Scientist: The target is a bacterial YhaV family toxin from a type II toxin-antitoxin system, with this sequence: MTGLRHRSSAPDNPREPPARNGWKLYQWRAFGQLFADLIREVEQLEPADPRNFQSHRSTKRLAAIYRLITEIIPANPNSPEFRQGNTLGRENRHWFSAGFYERYRLFFRFRSDTRVIVYAWVNDDDTLRARGARSDAYAVFQRMLEAGAPPGDWDELLAQSEGLELPGE

The starting design is a 69-residue minibinder: MDIIEMFKAEYKEFQKERKELLKEFKELYKKGDKASKKEFKKLFKRYNKFLRDFDKFLKKYVKLLANEQ

Folding the sequences together gives this model.
């Protein structure tokens, strides 16, 4: 053994996921990127505007997503409120969604046999306003699924995922 | 060529590169004590660059799909 392995970066030894309510929490690349970008934005807001940063819309979005992924969804990922039916197409009923602030949607999958949750994507303001008109997050995610990203196969999805990266952890 | 077909073509190349990197990690782990820290650092740098490139690719295509509306 040449030394300790780097668990969080290795493709065959991914970062250890945090656990909440017995669920192991993972992030797929697109979710992880958007979440990390939002965390960095909020971290820059505090020194730039210490008196008002907590009321900033980006800070509120981060707080809402954080509660969803660490508390609300892990409490019961199979809750009927997360079921989207056929909105993403008949073959995609195993995808779940959670809404916040009216037009934001967070998409996830889970497996009860291994107690794993994978957070795949959440829309942002840039996606909503890219054409000067509002886009339906379900319509965008359905097109992503048609493209094969995230992959429909569970093992491939998990292989493209890593342990959820929470702020301050 | 439509957005989905362009996505699939580039995605296939990323998946090919990912598989190549995985093979190199497995070979380095098989070396055990013979693998140097420098070899591990070099391979991790290549893998982290791959991840950054893949993230940029996904961000580009998510934005393009959103603009289809």
């Amino acid at each position: 053994m040449t030394g300790l392995r780097h668990r969080s970066s290795a493709p065959d030894n991914p970062r250890e996921p945090p656990a909440r309510n017995g669920w192991k929490l993972y992030q797929w690349r697109a979710f992880g990127q958007l979440f990390a970008d939002l965390i960095r934005e909020v971290e820059q807001l505090e020194p730039a505007d210490p008196r008002n940063f907590q009321s900033h819309r980006s800070t509120k979005r981060l707080a809402a997503i954080y509660r969803l992924i660490t508390e609300i969804i892990p409490a019961n990922p199979n809750s009927p409120e997360f079921r989207q039916g056929n909105t993403l197409g008949r073959e995609n009923r195993h995808w779940f969604s959670a809404g916040f602030y009216e037009r934001y949607r967070l998409f996830f999958r889970f497996r009860s046999d291994t107690r794993v949750i994978v957070y795949a994507w959440v829309n942002d303001d840039d996606t909503l306003r890219a054409r000067g008109a509002r886009s339906d997050a379900y319509a965008v995610f359905q097109r992503m699924l048609e493209a094969g990203a995230p992959p429909g196969d569970w093992d491939e999805l998990l292989a493209q995922s890593e342990g959820l990266e929470l702020p301050g952890e | 060529m439509d957005i989905i077909e362009m996505f699939k073509a580039e995605y296939k190349e990323f998946q090919k590169e990912r598989k190549e990197l995985l093979k190199e990690f497995k070979e380095l782990y098989k070396k055990g004590d013979k693998a140097s820290k420098k070899e591990f650092k070099k391979l991790f740098k290549r893998y982290n660059k791959f991840l950054r490139d893949f993230d940029k690719f996904l961000k580009k295509y998510v934005k393009l799909l959103a603009n289809e509306q």

How does it sit on the toxin?

Colleague: It uses two helices. The first runs past target Ala147, Gln160 and Pro11. The second lays hydrophobic side chains against target Trp28, Trp121 and Met144, and forms salt bridges with target Arg29, Asp37 and Arg143. Nothing here is measured: the structures are predicted, and a computed interface score decides each outcome.

Scientist: What does p.Glu68Leu do to the binder?

Colleague: Glu68 forms the salt bridge with target Arg143. The variant is inferior to the start by the score. It has no reliable pose, so blaming the lost charge pair is only an inference.

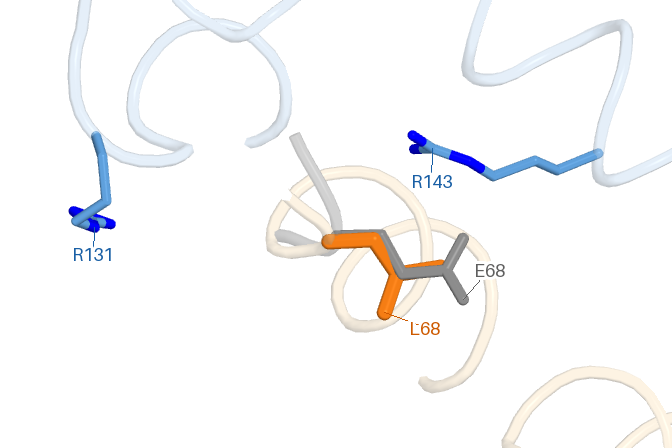
The change p.Glu68Leu near target Arg131 and Arg143, with the old side chain gray, the new one orange and target residues blue. Only one of the repeated predictions is pictured each time, with dashes for its possible hydrogen bonds; a bond that most other predictions lack is treated as absent in the text.

Scientist: And p.Leu51Phe?

Colleague: Leu51 rests against target Arg29. By the score, this is inferior to the start. Phenylalanine meets the same arginine, and the mixed gains and losses elsewhere don't explain the drop.

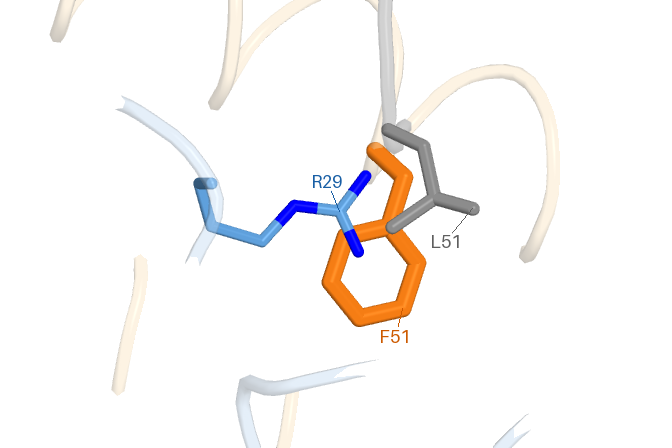
The change p.Leu51Phe beside target Arg29.

Scientist: What about p.Leu65Phe?

Colleague: Leu65, near the end of the second helix, lies on target Arg143 and Met144. The variant is far superior by the score and becomes the current lead. Phenylalanine keeps both contacts and reaches target Ala147, so its broad ring probably covers this patch more fully.

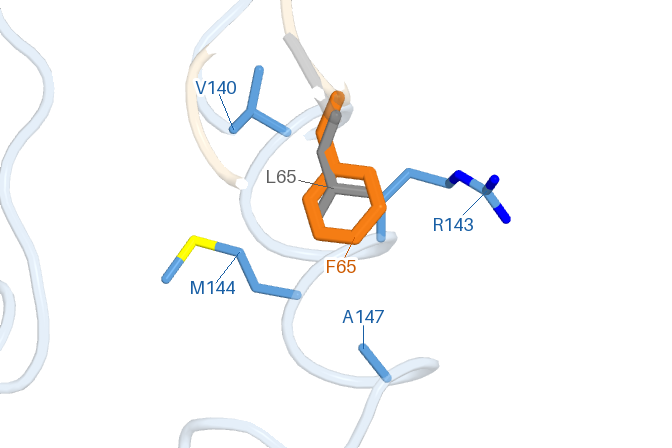
The change p.Leu65Phe among target Val140, Arg143, Met144 and Ala147.

Scientist: How does p.Phe7Ile + p.Phe40Leu + p.Glu68Gln fare?

Colleague: Binder Phe7 touches target Ala147 and Ala149, Phe40 touches target Leu4, and Glu68 pairs with target Arg143. The score rates this far inferior to the current lead. The binder cannot be placed with confidence. Two rings and a charge disappear together, so no single change takes the blame.

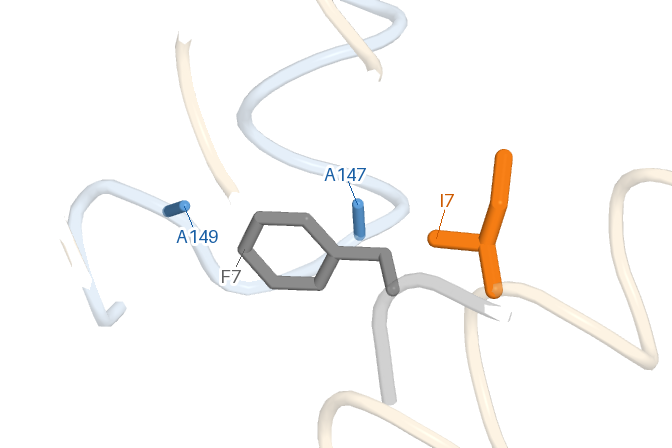
The change p.Phe7Ile near target Ala147 and Ala149.

Scientist: And p.Phe7Ile + p.Lys63Asn + p.Phe65Trp?

Colleague: Phe7 covers those two alanines, Lys63 pairs with target Asp126, and Phe65 sits on target Arg143, Met144 and Ala147. This is far inferior by the score, with an uncertain pose. Tryptophan may be too bulky, and p.Phe7Ile recurs, but neither is tested alone.

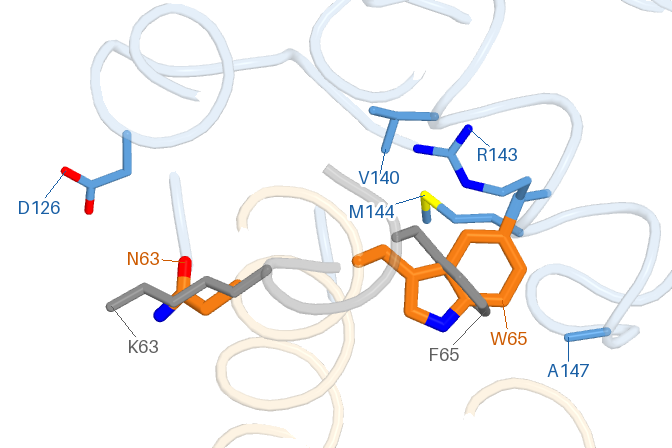
The changes p.Lys63Asn + p.Phe65Trp near target Asp126, Arg143 and Met144.

Scientist: What happens with p.Ala66Tyr?

Colleague: Ala66 sits against target Thr127. The variant comes out far inferior by the score. Tyrosine keeps that contact, adds target Trp121 and Val140, and hydrogen-bonds to the backbone of target Asp124. Those extra contacts don't explain the loss, though a large ring may crowd a spot suited to a methyl group.

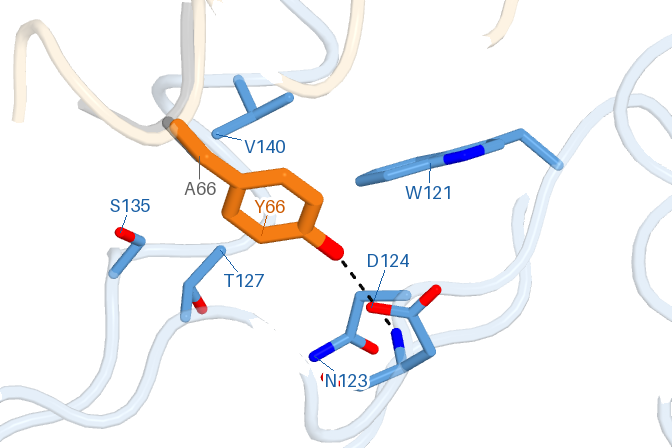
The change p.Ala66Tyr among target Trp121, Asp124, Thr127 and Val140.

Scientist: What of p.Lys8Pro + p.Gln15Gly + p.Leu58Glu?

Colleague: Lys8 leans on target Ala147, Gln15 grazes target Glu156 and Gln160, and Leu58 lies against target Trp28 and Ala30. By the score it is far inferior, and no dependable pose emerges. Proline and glycine tend to destabilize helices, and glutamate brings charge to a nonpolar patch, so any of them could contribute.

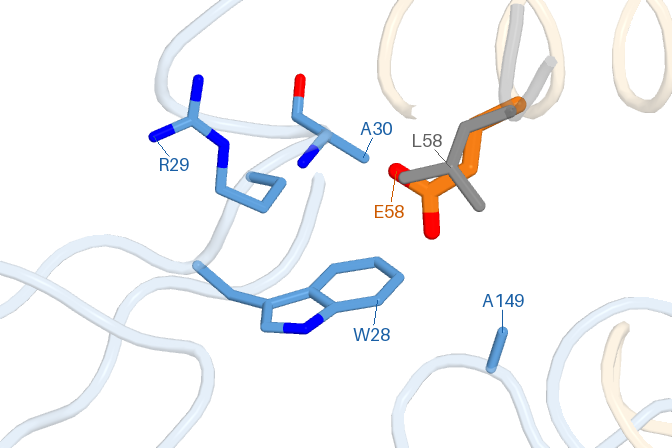
The change p.Leu58Glu, laid onto the earlier design's pose, near target Trp28, Arg29 and Ala30.

Scientist: How does p.Glu68Ala compare?

Colleague: Glu68 still pairs with target Arg143 in the current lead. The variant is far inferior by the score. Alanine only brushes the arginine, and new hydrogen bonds elsewhere, to target Ala159 and Gln33, don't compensate. It probably has neither the charge nor the reach to engage that side chain.

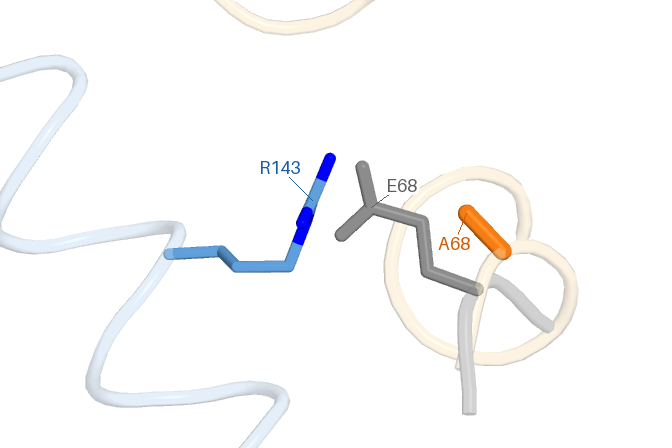
The change p.Glu68Ala beside target Arg143.

Scientist: And p.Phe44Arg?

Colleague: In the current lead, Phe44 of the second helix has no consistent target partner. The variant is superior by the score and takes over as the current lead. Arginine lies against target Ala10 and forms a salt bridge with target Asp12, so a positive charge seems to suit this loop. Binder Arg18 also gains a salt bridge with target Glu156.

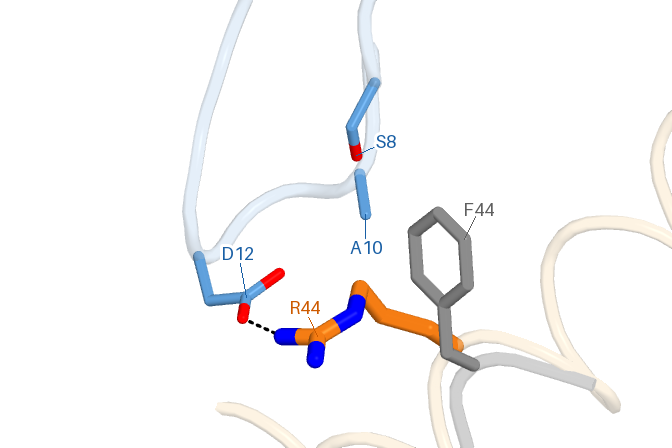
The change p.Phe44Arg near target Ser8, Ala10 and Asp12.

Scientist: How about p.Tyr11Asn + p.Leu22Gln + p.Glu68Leu?

Colleague: Tyr11 touches target Ala149 and hydrogen-bonds to target Gln160, Leu22 rests on target Pro11, and Glu68 pairs with target Arg143. The score is about level, so the current lead stays. Asn11 hydrogen-bonds to the backbone of target Gly148, Gln22 skims target Ala159, and Leu68 lies along target Arg143. Binder Gln15 picks up the bond to target Gln160. Gains may offset losses.

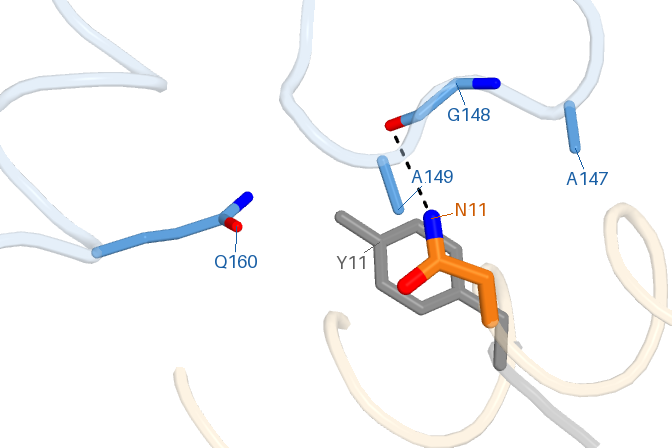
The change p.Tyr11Asn near target Gly148, Ala149 and Gln160.

Scientist: What does p.Phe40Leu do alone?

Colleague: Phe40, in the second helix, now rests against target Asp12. The variant is comparable by the score and is not kept. Leucine hardly reaches the aspartate, which suggests that the ring's contact contributes little.

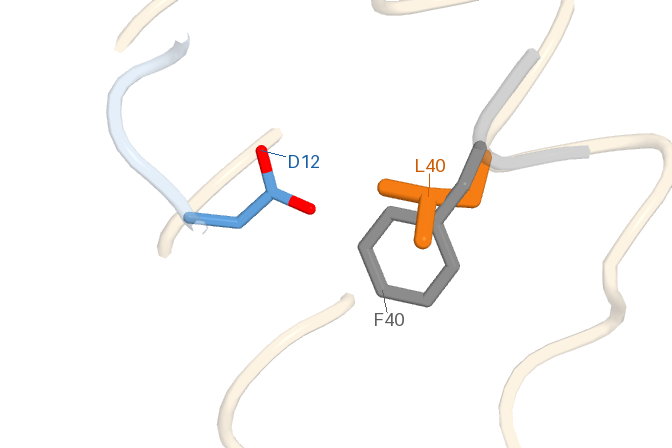
The change p.Phe40Leu beside target Asp12.

Scientist: And p.Val62Ile?

Colleague: Val62 nestles against target Trp121 and Met144. The score is essentially unchanged, and valine stays. Isoleucine meets the same two residues, so this nonpolar patch seems to accept an extra carbon without rewarding it.

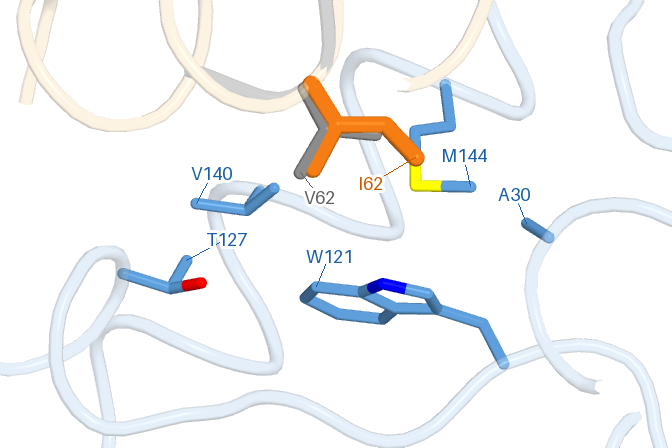
The change p.Val62Ile among target Trp121, Val140 and Met144.

Scientist: What about p.Phe65Leu?

Colleague: Phe65 spans target Arg143, Met144 and Ala147, and this change restores the starting residue. It is inferior by the score. Leucine holds the first two contacts but loses target Ala147. That mirrors the earlier result and supports the idea that the ring's wider coverage matters.

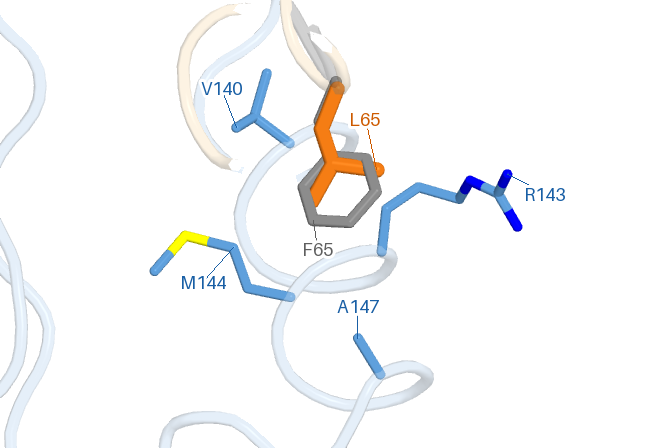
The change p.Phe65Leu among target Val140, Arg143, Met144 and Ala147.

Scientist: How does p.Arg18Pro fare?

Colleague: Arg18, midway along the first helix, forms a salt bridge with target Glu156. By the score, the variant is far inferior. Proline finds no lasting partner, binder Tyr11 lets go of target Ala149, and binder Phe40 and Arg44 lose their packing and salt bridge with target Asp12. Proline cannot donate a backbone hydrogen bond, so it may distort the helix as well as removing the charge, which would fit these distant losses.

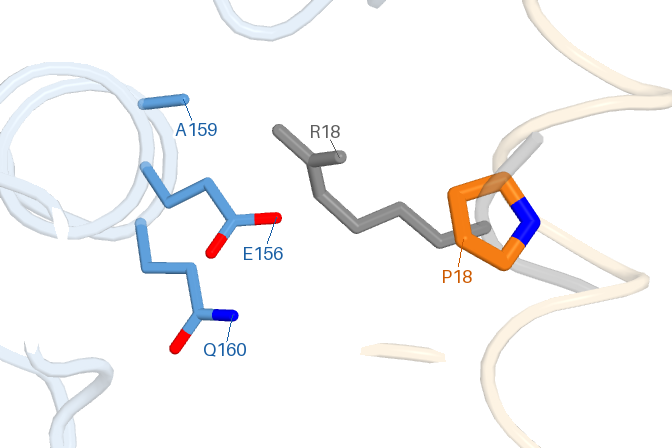
The change p.Arg18Pro near target Glu156, Ala159 and Gln160.

Scientist: And p.Tyr11Asn + p.Asn48Arg + p.Tyr61Met?

Colleague: Tyr11 meets target Ala149 and Gln160, while Asn48 and Tyr61 in the binder's second helix have no regular target partners. The variant is superior by the score, and all three changes enter the current lead. Asn11 bonds to the backbone of target Gly148, Arg48 grazes target Arg7, and Met61 settles against target Met144 and Ala149. Binder Gln15 again bonds to target Gln160, and binder Leu58 adds target Arg29 and Ala30, though binder Phe7 leaves its two alanines. Flexible, nonpolar methionine may fit this patch well, but the credit belongs to the set.

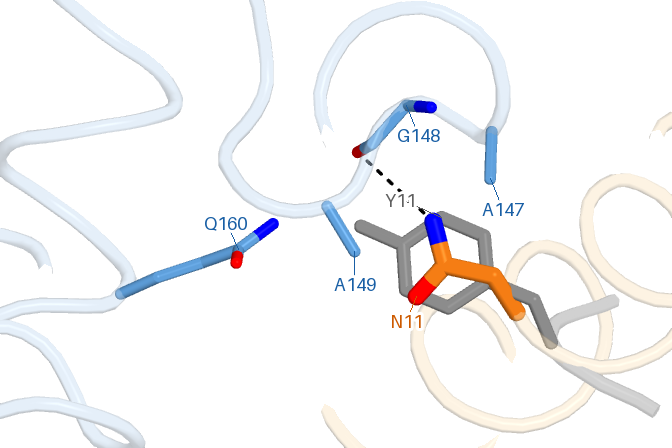
The change p.Tyr11Asn near target Ala147, Gly148, Ala149 and Gln160.

Scientist: What happens with p.Phe40Leu + p.Asp53Glu + p.Val62Ile?

Colleague: Phe40 touches target Asp12, binder Asp53 has no consistent partner, and Val62 lies on target Trp121 and Met144. The score is about even, so the current lead stands. Leu40 skims the aspartate, Glu53 stays unengaged, and Ile62 keeps both contacts. Binder Met61 loses target Ala149 at no evident cost. These conservative swaps appear to be tolerated.

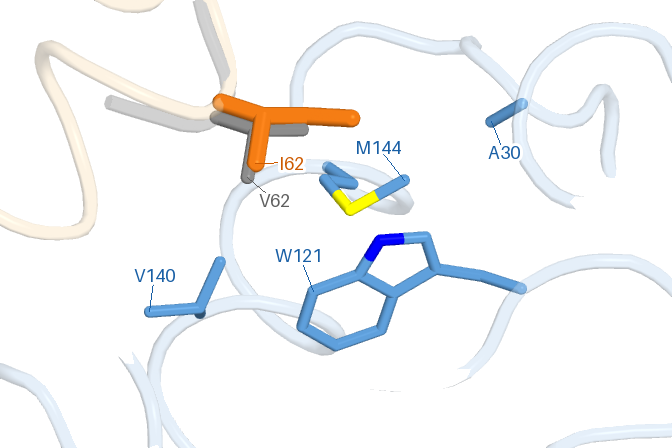
The change p.Val62Ile among target Ala30, Trp121, Val140 and Met144.

Scientist: What of p.Phe54Tyr?

Colleague: Phe54, in the second helix, lies against target Arg29. The variant is on a par by the score and is not carried forward. Tyrosine keeps that contact, so the ring probably does the work while the hydroxyl adds little.

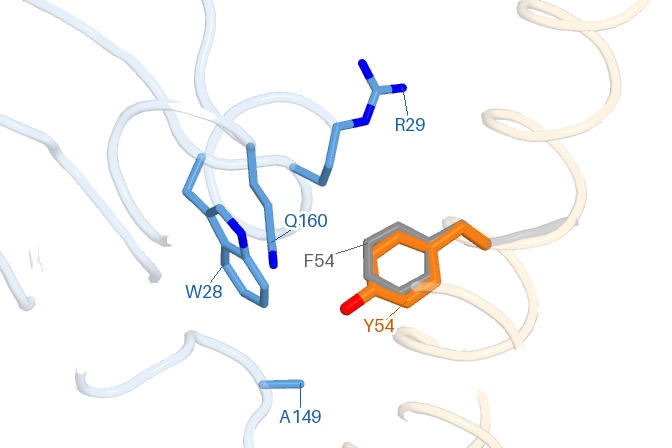
The change p.Phe54Tyr near target Trp28, Arg29, Ala149 and Gln160.

Scientist: How does p.Glu68Leu do in the current lead?

Colleague: Glu68 retains its salt bridge with target Arg143. The score is about level, and glutamate stays. Leucine lies along the arginine, and the backbone of binder Phe65 gains a hydrogen bond to it, which together may replace the charge pair. The same change is inferior in the starting design, so its effect seems to depend on the rest of the binder.

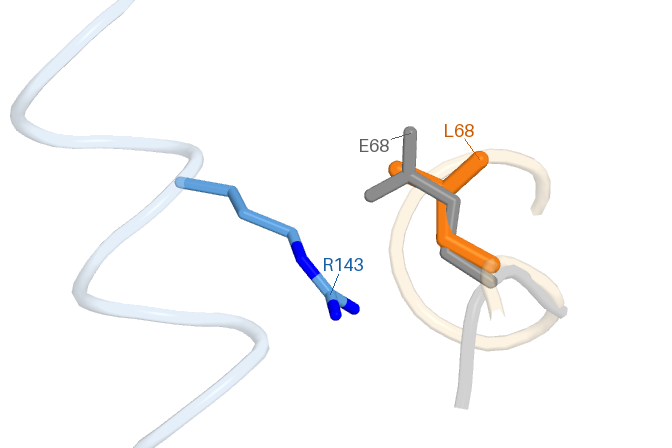
The change p.Glu68Leu beside target Arg143.

Scientist: And p.Ile3Val + p.Phe40Leu + p.Glu68Leu?

Colleague: Ile3, early in the first helix, brushes target Arg143, Phe40 rests on target Asp12, and Glu68 pairs with that same arginine. This is comparable by the score, so the current lead remains. Val3 has no regular partner, Leu40 grazes the aspartate, and Leu68 lies against the arginine, with the backbone bond from binder Phe65 appearing again. The shortened side chains at 3 and 40 seem peripheral.

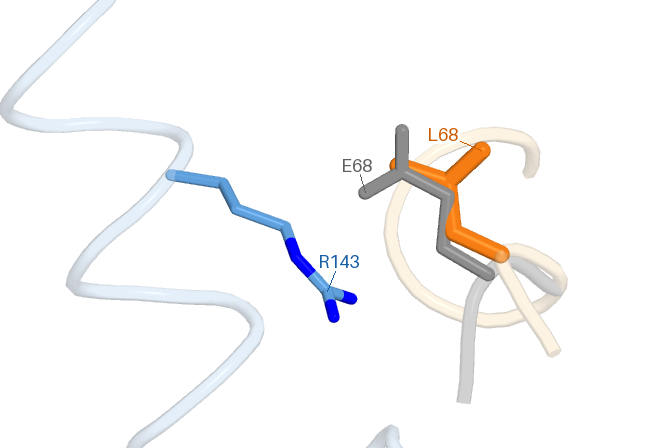
The change p.Glu68Leu next to target Arg143.

Scientist: Which design is best overall?

Colleague: The one carrying p.Tyr11Asn + p.Phe44Arg + p.Asn48Arg + p.Tyr61Met + p.Leu65Phe. It is far superior to the start by the score, and its interface is predicted with confidence. Its sequence is: MDIIEMFKAENKEFQKERKELLKEFKELYKKGDKASKKEFKKLRKRYRKFLRDFDKFLKKMVKLFANEQ

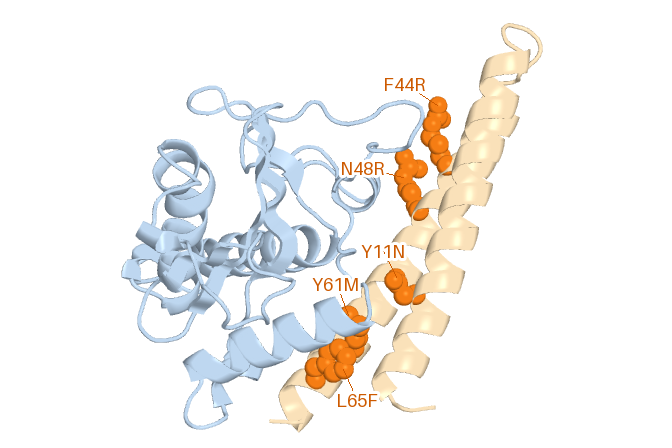
The whole final complex, with the target pale blue, the binder pale orange and side chains that differ from the start as orange spheres.

Scientist: So what does this target want from a binder?

Colleague: The predictions favor a nonpolar face on the second helix, with carefully sized side chains. The clearest case is phenylalanine at binder position 65, covering target Arg143, Met144 and Ala147. Alanine is preferred to tyrosine at 66, and leucine to phenylalanine at 51, while 62 takes valine or isoleucine and 54 takes phenylalanine or tyrosine. Binder Leu58 and Met61 extend that face, and Asn11 bonds to the target backbone, though the evidence for those three comes only from combined changes.

Around this face, the predictions favor complementary charges: arginine at binder position 44 for target Asp12, and probably at 18 for target Glu156. Position 68 seems to need a side chain that engages target Arg143. Glutamate does so throughout, leucine is tolerated only in the later designs, and alanine falls short.

They disfavor proline in the first helix and, less certainly, a charge at 58, tryptophan at 65 or isoleucine at 7. Extra contacts alone are no guarantee of stronger predicted binding, as tyrosine at 66 shows.